Client: How does a nanobody grip a largely helical site where hydrophobic side chains lie among acidic ones that are costly to bury? My target is a YfcL family protein from Gammaproteobacteria.

Target sequence: MTAKILTDLYQYFDSILEQDDADILFASSYIRGFIAVEAVAFGDDEQVLSVELYQQVSDKMSAAKAELTPQDITIVVNFWQQLKDYFKC

Starting nanobody: QVQLQESGGGLVQPGGSLRLSCAASGFTFSDYYMYWVRQAPEKGLEWVSTISPSGGYTYYKESVKGRFTVSRDNAKNTLYLQMNSLKPEDAAQYYCATVVYSGGRTRSAYRGQGTQVTVSS

Consultant: In general, it must cover the nonpolar surface while leaving charges with water or a polar partner. All structures and outcomes here come from comparing computed models, not from measurement. Numbering is sequential along each chain, not by an antibody scheme.

Client: The first trial is S to T at position 108 in CDR3, where serine grazes the target's A22. What happens?

Consultant: The substitution is predicted to be neutral, so serine stays. Threonine also just brushes A22, apparently gaining little from its extra methyl.

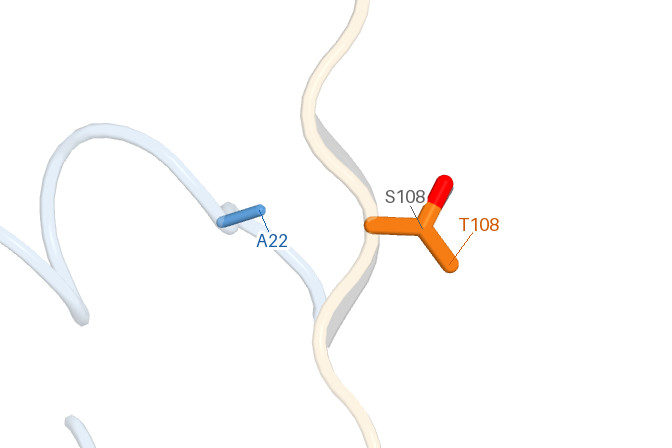
S to T at position 108 beside target A22, with the old side chain gray, the new one orange and target residues blue. The close-ups each come from a single predicted structure, whose polar contacts are dashed; the text counts only contacts that most of the models share.

Client: And Y to Q at position 59? This CDR2 tyrosine lies against the target's G33 and F34.

Consultant: It ranks about the same and is not kept. Glutamine holds only G33, but the binder's Y57 picks up target Y30 and F34, which may compensate.

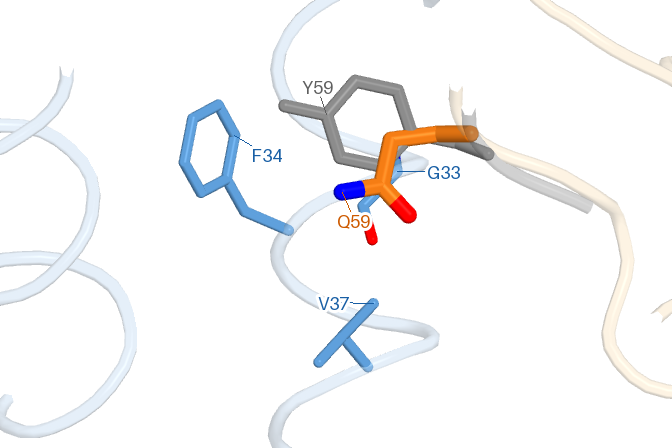
Y to Q at position 59, with target G33, F34 and V37.

Client: What about V to M at position 99, in CDR3? Valine contacts the target's A22, L25 and F26.

Consultant: This ranks higher and becomes the working design. Methionine keeps L25 and F26, while the binder's R107 gains contact with F26 and its K61 no longer sits near the like-charged target R32. A longer, flexible side chain may fit this hydrophobic patch better.

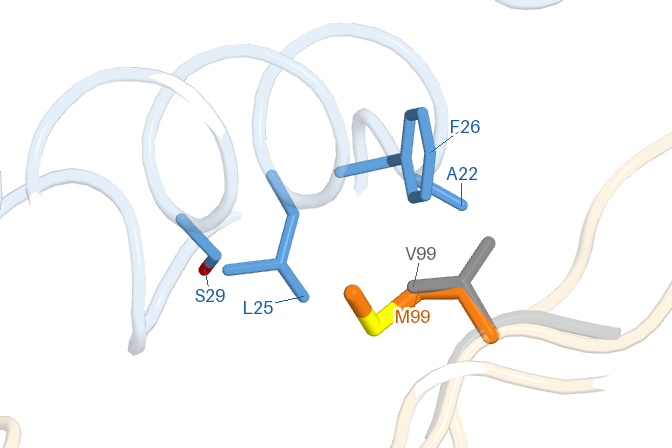
V to M at position 99, with target A22, L25, F26 and S29.

Client: With M99 in place, take Y to E at position 33 and G to Y at position 56. Y33, in CDR1, rests on target F26, Y30 and L68; G56, in CDR2, has no stable contact.

Consultant: The pair ranks lower. Glutamate only skims F26 and Y30, and the new tyrosine finds no steady partner. A charge probably suits that nonpolar surface poorly, though the two effects are not separated.

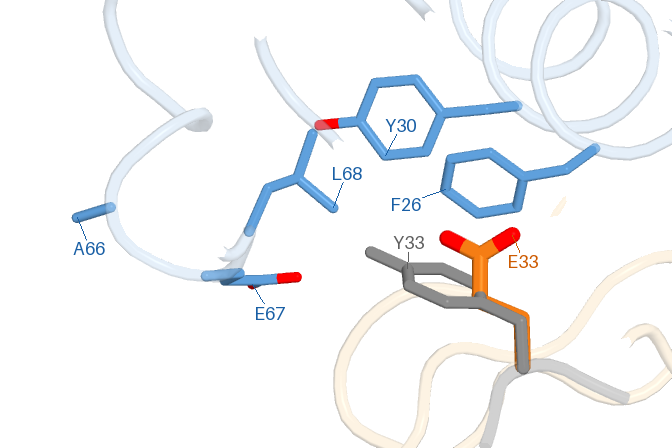
Y to E at position 33, with target F26, Y30 and L68.

Client: Suppose the same ring over F26, Y30 and L68 is changed alone, Y to A at position 33?

Consultant: That is predicted to be strongly deleterious. Alanine makes no lasting contact, and the binder's S52, P53 and S54 each lose an interaction with target E67. The ring may both cover the patch and steady CDR2.

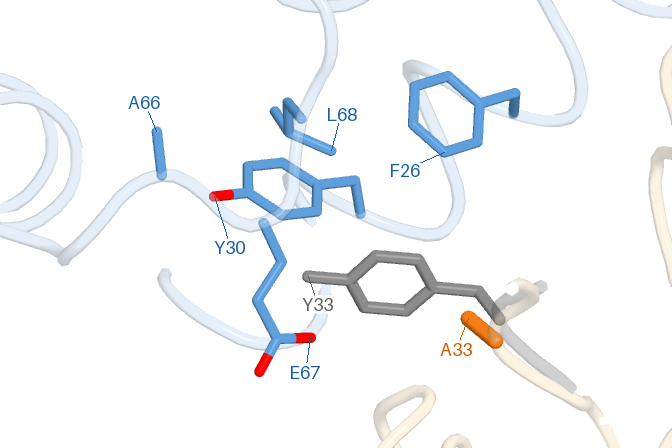
Y to A at position 33, with target F26, Y30, E67 and L68.

Client: Next come P to S at position 53 and R to Y at position 105. The CDR2 proline leans on target E67; the CDR3 arginine contacts target Q71, with a backbone hydrogen bond.

Consultant: Together they rank lower. Serine makes a backbone hydrogen bond with E67, but tyrosine hardly reaches Q71. The cost could lie in a looser CDR2, the lost Q71 bond, or both.

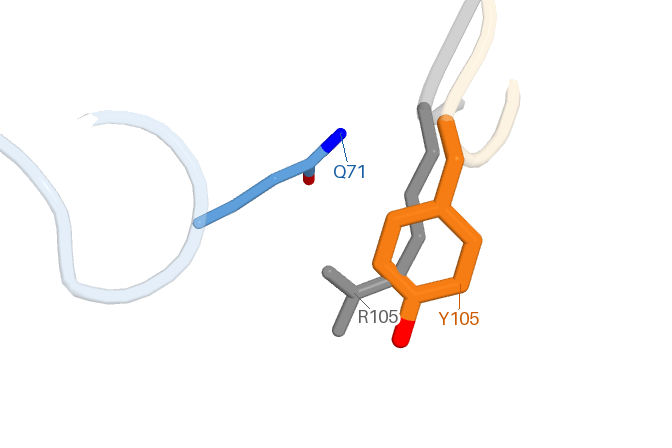
R to Y at position 105, with target Q71.

Client: How does Y to L at position 33 fare, again replacing the ring on target F26, Y30 and L68?

Consultant: It ranks far lower. Leucine retains F26 and Y30 but misses L68, and new contacts elsewhere do not rescue it. Hydrophobicity alone seems insufficient without tyrosine's reach and shape.

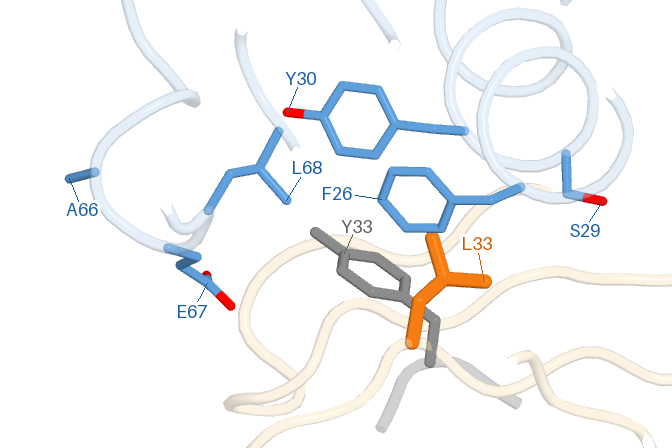
Y to L at position 33, with target F26, Y30 and L68.

Client: Consider Y to T at position 33, on that same patch, with R to L at position 107. This CDR3 arginine touches target A22 and F26 and forms salt bridges with D23 and D72.

Consultant: The combination is predicted to be strongly deleterious. No reliable bound arrangement emerges, so contacts cannot apportion the loss.

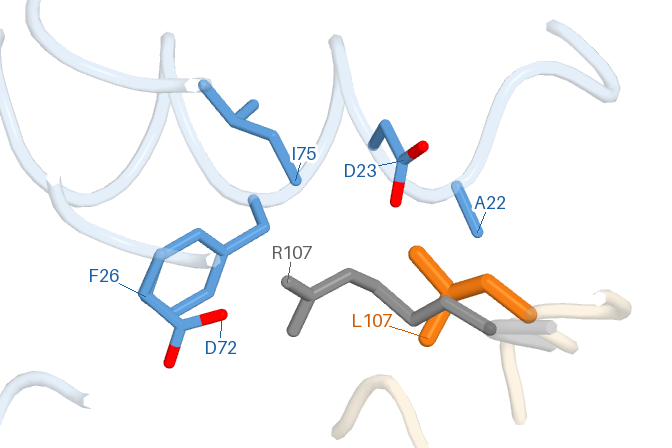
R to L at position 107, overlaid on the working design's pose, with target A22, D23, F26 and D72.

Client: What of R to K at position 105, where arginine lies against target Q71 and shares a backbone hydrogen bond with it?

Consultant: The ranking is essentially unchanged, and arginine stays. Lysine keeps the bond without the packing, suggesting that this packing matters little.

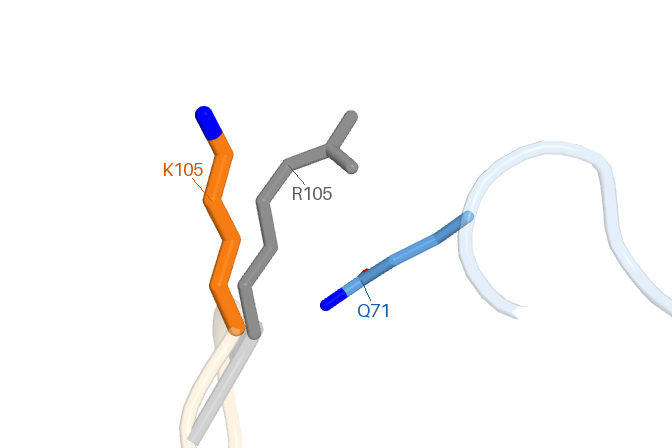
R to K at position 105, with target Q71.

Client: Now Y to N at position 33 with R to K at position 107. On the target, tyrosine covers F26, Y30 and L68, and arginine bridges D23 and D72.

Consultant: This variant ranks far lower. Asparagine merely grazes the patch, CDR2 loses contacts with target E67, and lysine keeps A22, F26 and D72 but drops D23. Either substitution could be responsible.

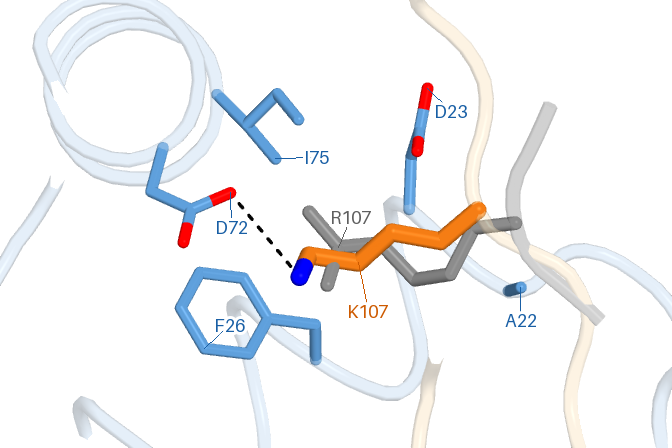
R to K at position 107, with target A22, D23, F26 and D72.

Client: And Y to R at position 101? That CDR3 tyrosine touches target Q71 and hydrogen bonds to D72.

Consultant: It is predicted to be deleterious. Arginine forms salt bridges with target D23 and D72 and a hydrogen bond to Q71, while the binder's R105 loses its Q71 bond. The contacts do not readily explain the result; competition with the binder's R107 for the same acids is one possibility.

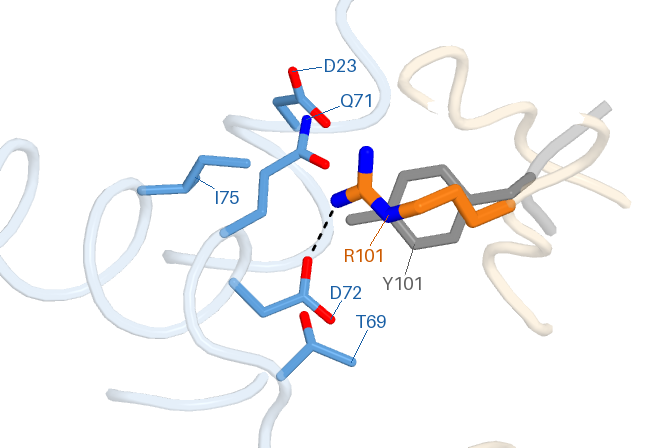
Y to R at position 101, with target D23, Q71 and D72.

Client: In CDR2, serine bonds to target E67 through both backbone and side chain. What does S to K at position 54 do?

Consultant: The design ranks lower. Despite its opposite charge, lysine scarcely meets E67, and the binder's S52 and P53 lose contacts with it too. A small hydroxyl side chain probably fits this loop better.

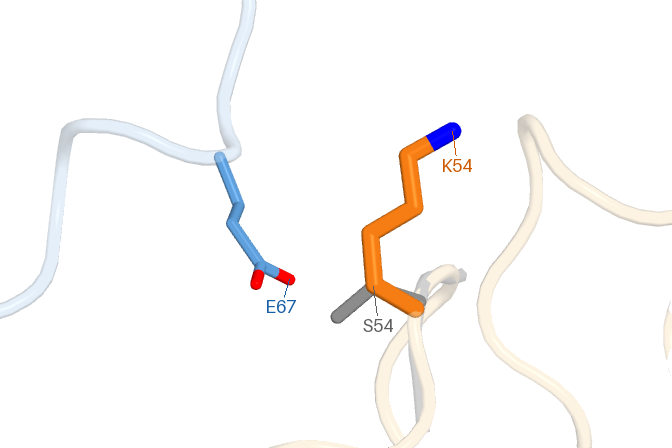
S to K at position 54, with target E67.

Client: Next door, proline sits against target E67. How about P to H at position 53?

Consultant: This is predicted to be deleterious. Histidine only brushes E67, and although the binder's Y33 gains a hydrogen bond to it, S52 and S54 lose theirs. Proline may hold those serines in position.

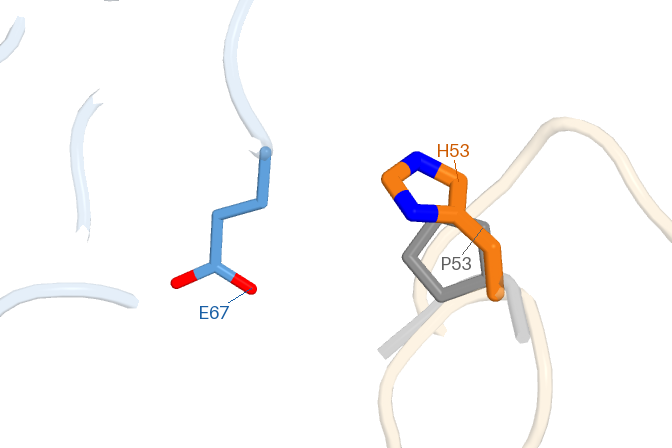
P to H at position 53, with target E67.

Client: What follows from Y to S at position 35, where the CDR1 tyrosine rests on target S29?

Consultant: It ranks lower. Serine hardly reaches S29, and the binder's Y59 loses contact with target V37. The small side chain likely leaves a gap.

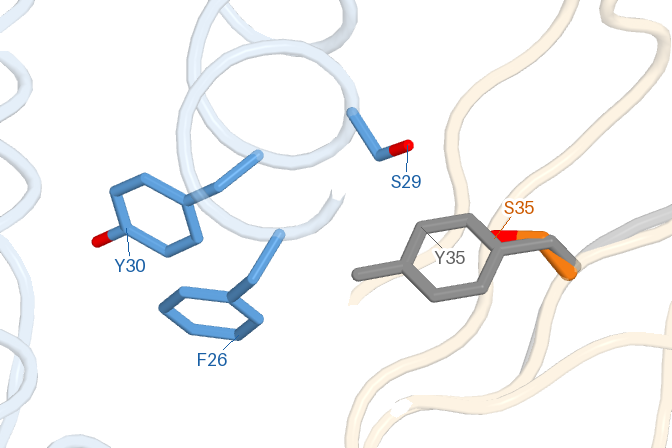
Y to S at position 35, with target F26, S29 and Y30.

Client: And M to F at position 99, where methionine meets target L25 and F26?

Consultant: Phenylalanine ranks far lower. It touches the same pair, but the binder's L45 loses packing with target E18, and its R105 lets go of target Q71. The rigid ring may shift the whole nanobody.

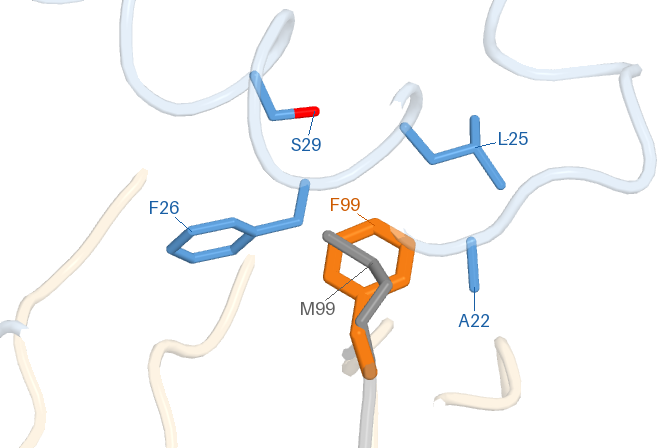
M to F at position 99, with target A22, L25, F26 and S29.

Client: Take R to V at position 107 alone, replacing the arginine that touches target A22 and F26 and pairs with D23 and D72.

Consultant: The predicted effect is strongly deleterious. The nanobody cannot be placed with confidence, so the new contacts are unknown. Valine can form neither salt bridge, a plausible cause.

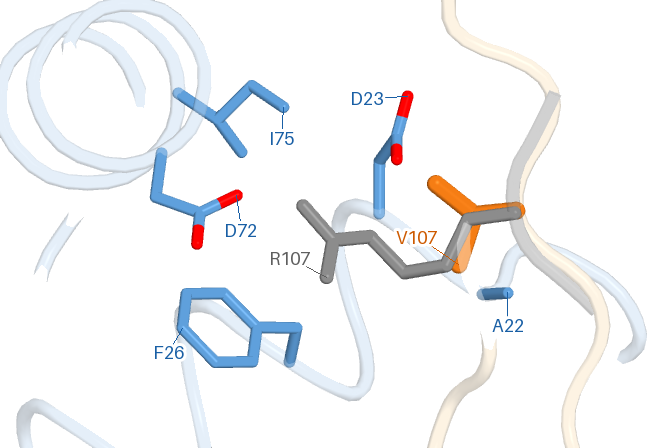
R to V at position 107, overlaid on the working design's pose, with target A22, D23, F26 and D72.

Client: What about Y to L at position 35 with Y to E at position 57? Y35 rests on target S29, and Y57, in CDR2, grazes target E67.

Consultant: The pair is predicted to be beneficial, and both enter the working design. Leucine keeps S29, glutamate hydrogen bonds to the backbone of target A66, and the binder's Y33 gains a bond to the backbone of E67. These may outweigh the binder's K61 returning near target R32, but neither substitution can be credited alone.

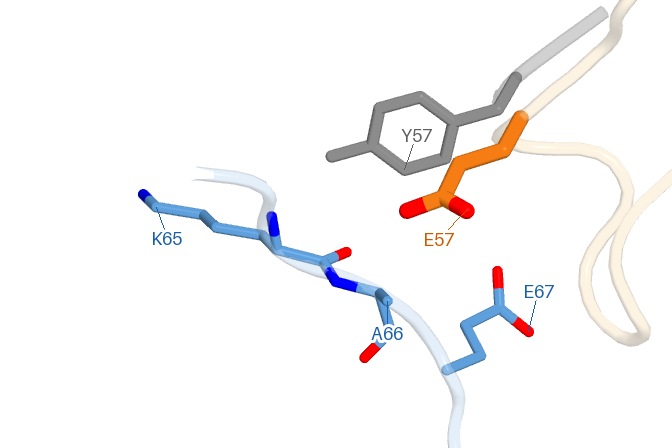
Y to E at position 57, with target K65, A66 and E67.

Client: Which design is best overall?

Consultant: The one combining V to M at position 99, Y to L at position 35 and Y to E at position 57. It ranks far higher than the start, with a confidently predicted interface.

Final sequence: QVQLQESGGGLVQPGGSLRLSCAASGFTFSDYYMLWVRQAPEKGLEWVSTISPSGGETYYKESVKGRFTVSRDNAKNTLYLQMNSLKPEDAAQYYCATMVYSGGRTRSAYRGQGTQVTVSS

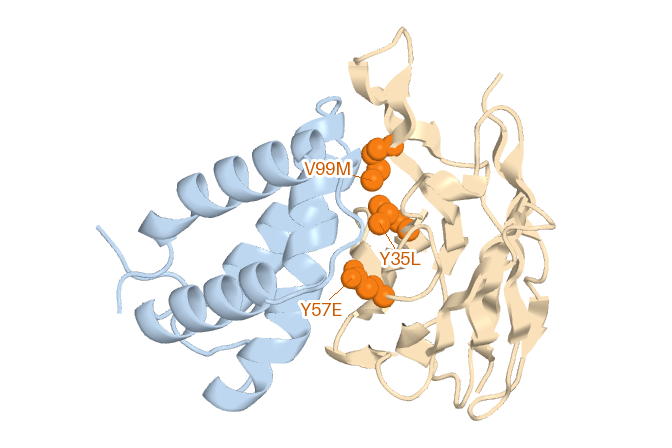
The final complex, with the target pale blue, the binder pale orange and side chains that differ from the start as orange spheres.

Client: So what does this target want from a binder?

Consultant: The predictions favor tyrosine at 33 over target F26, Y30 and L68, arginine at 107 between target D23 and D72, and flexible methionine at 99 against target L25 and F26. They also favor keeping the binder's S52, P53 and S54 around target E67, tyrosine at 101, and leucine at 35 together with glutamate at 57. Framework V37, L45 and W47 cover the target's D14, L17 and E18, though their importance is untested.

Binder positions 59, 105 and 108 appear to tolerate some change. The predictions disfavor smaller side chains at 33, a short nonpolar one at 107, phenylalanine at 99 and serine at 35. They also disfavor positive charge at 54 or 101, even with target acids close by.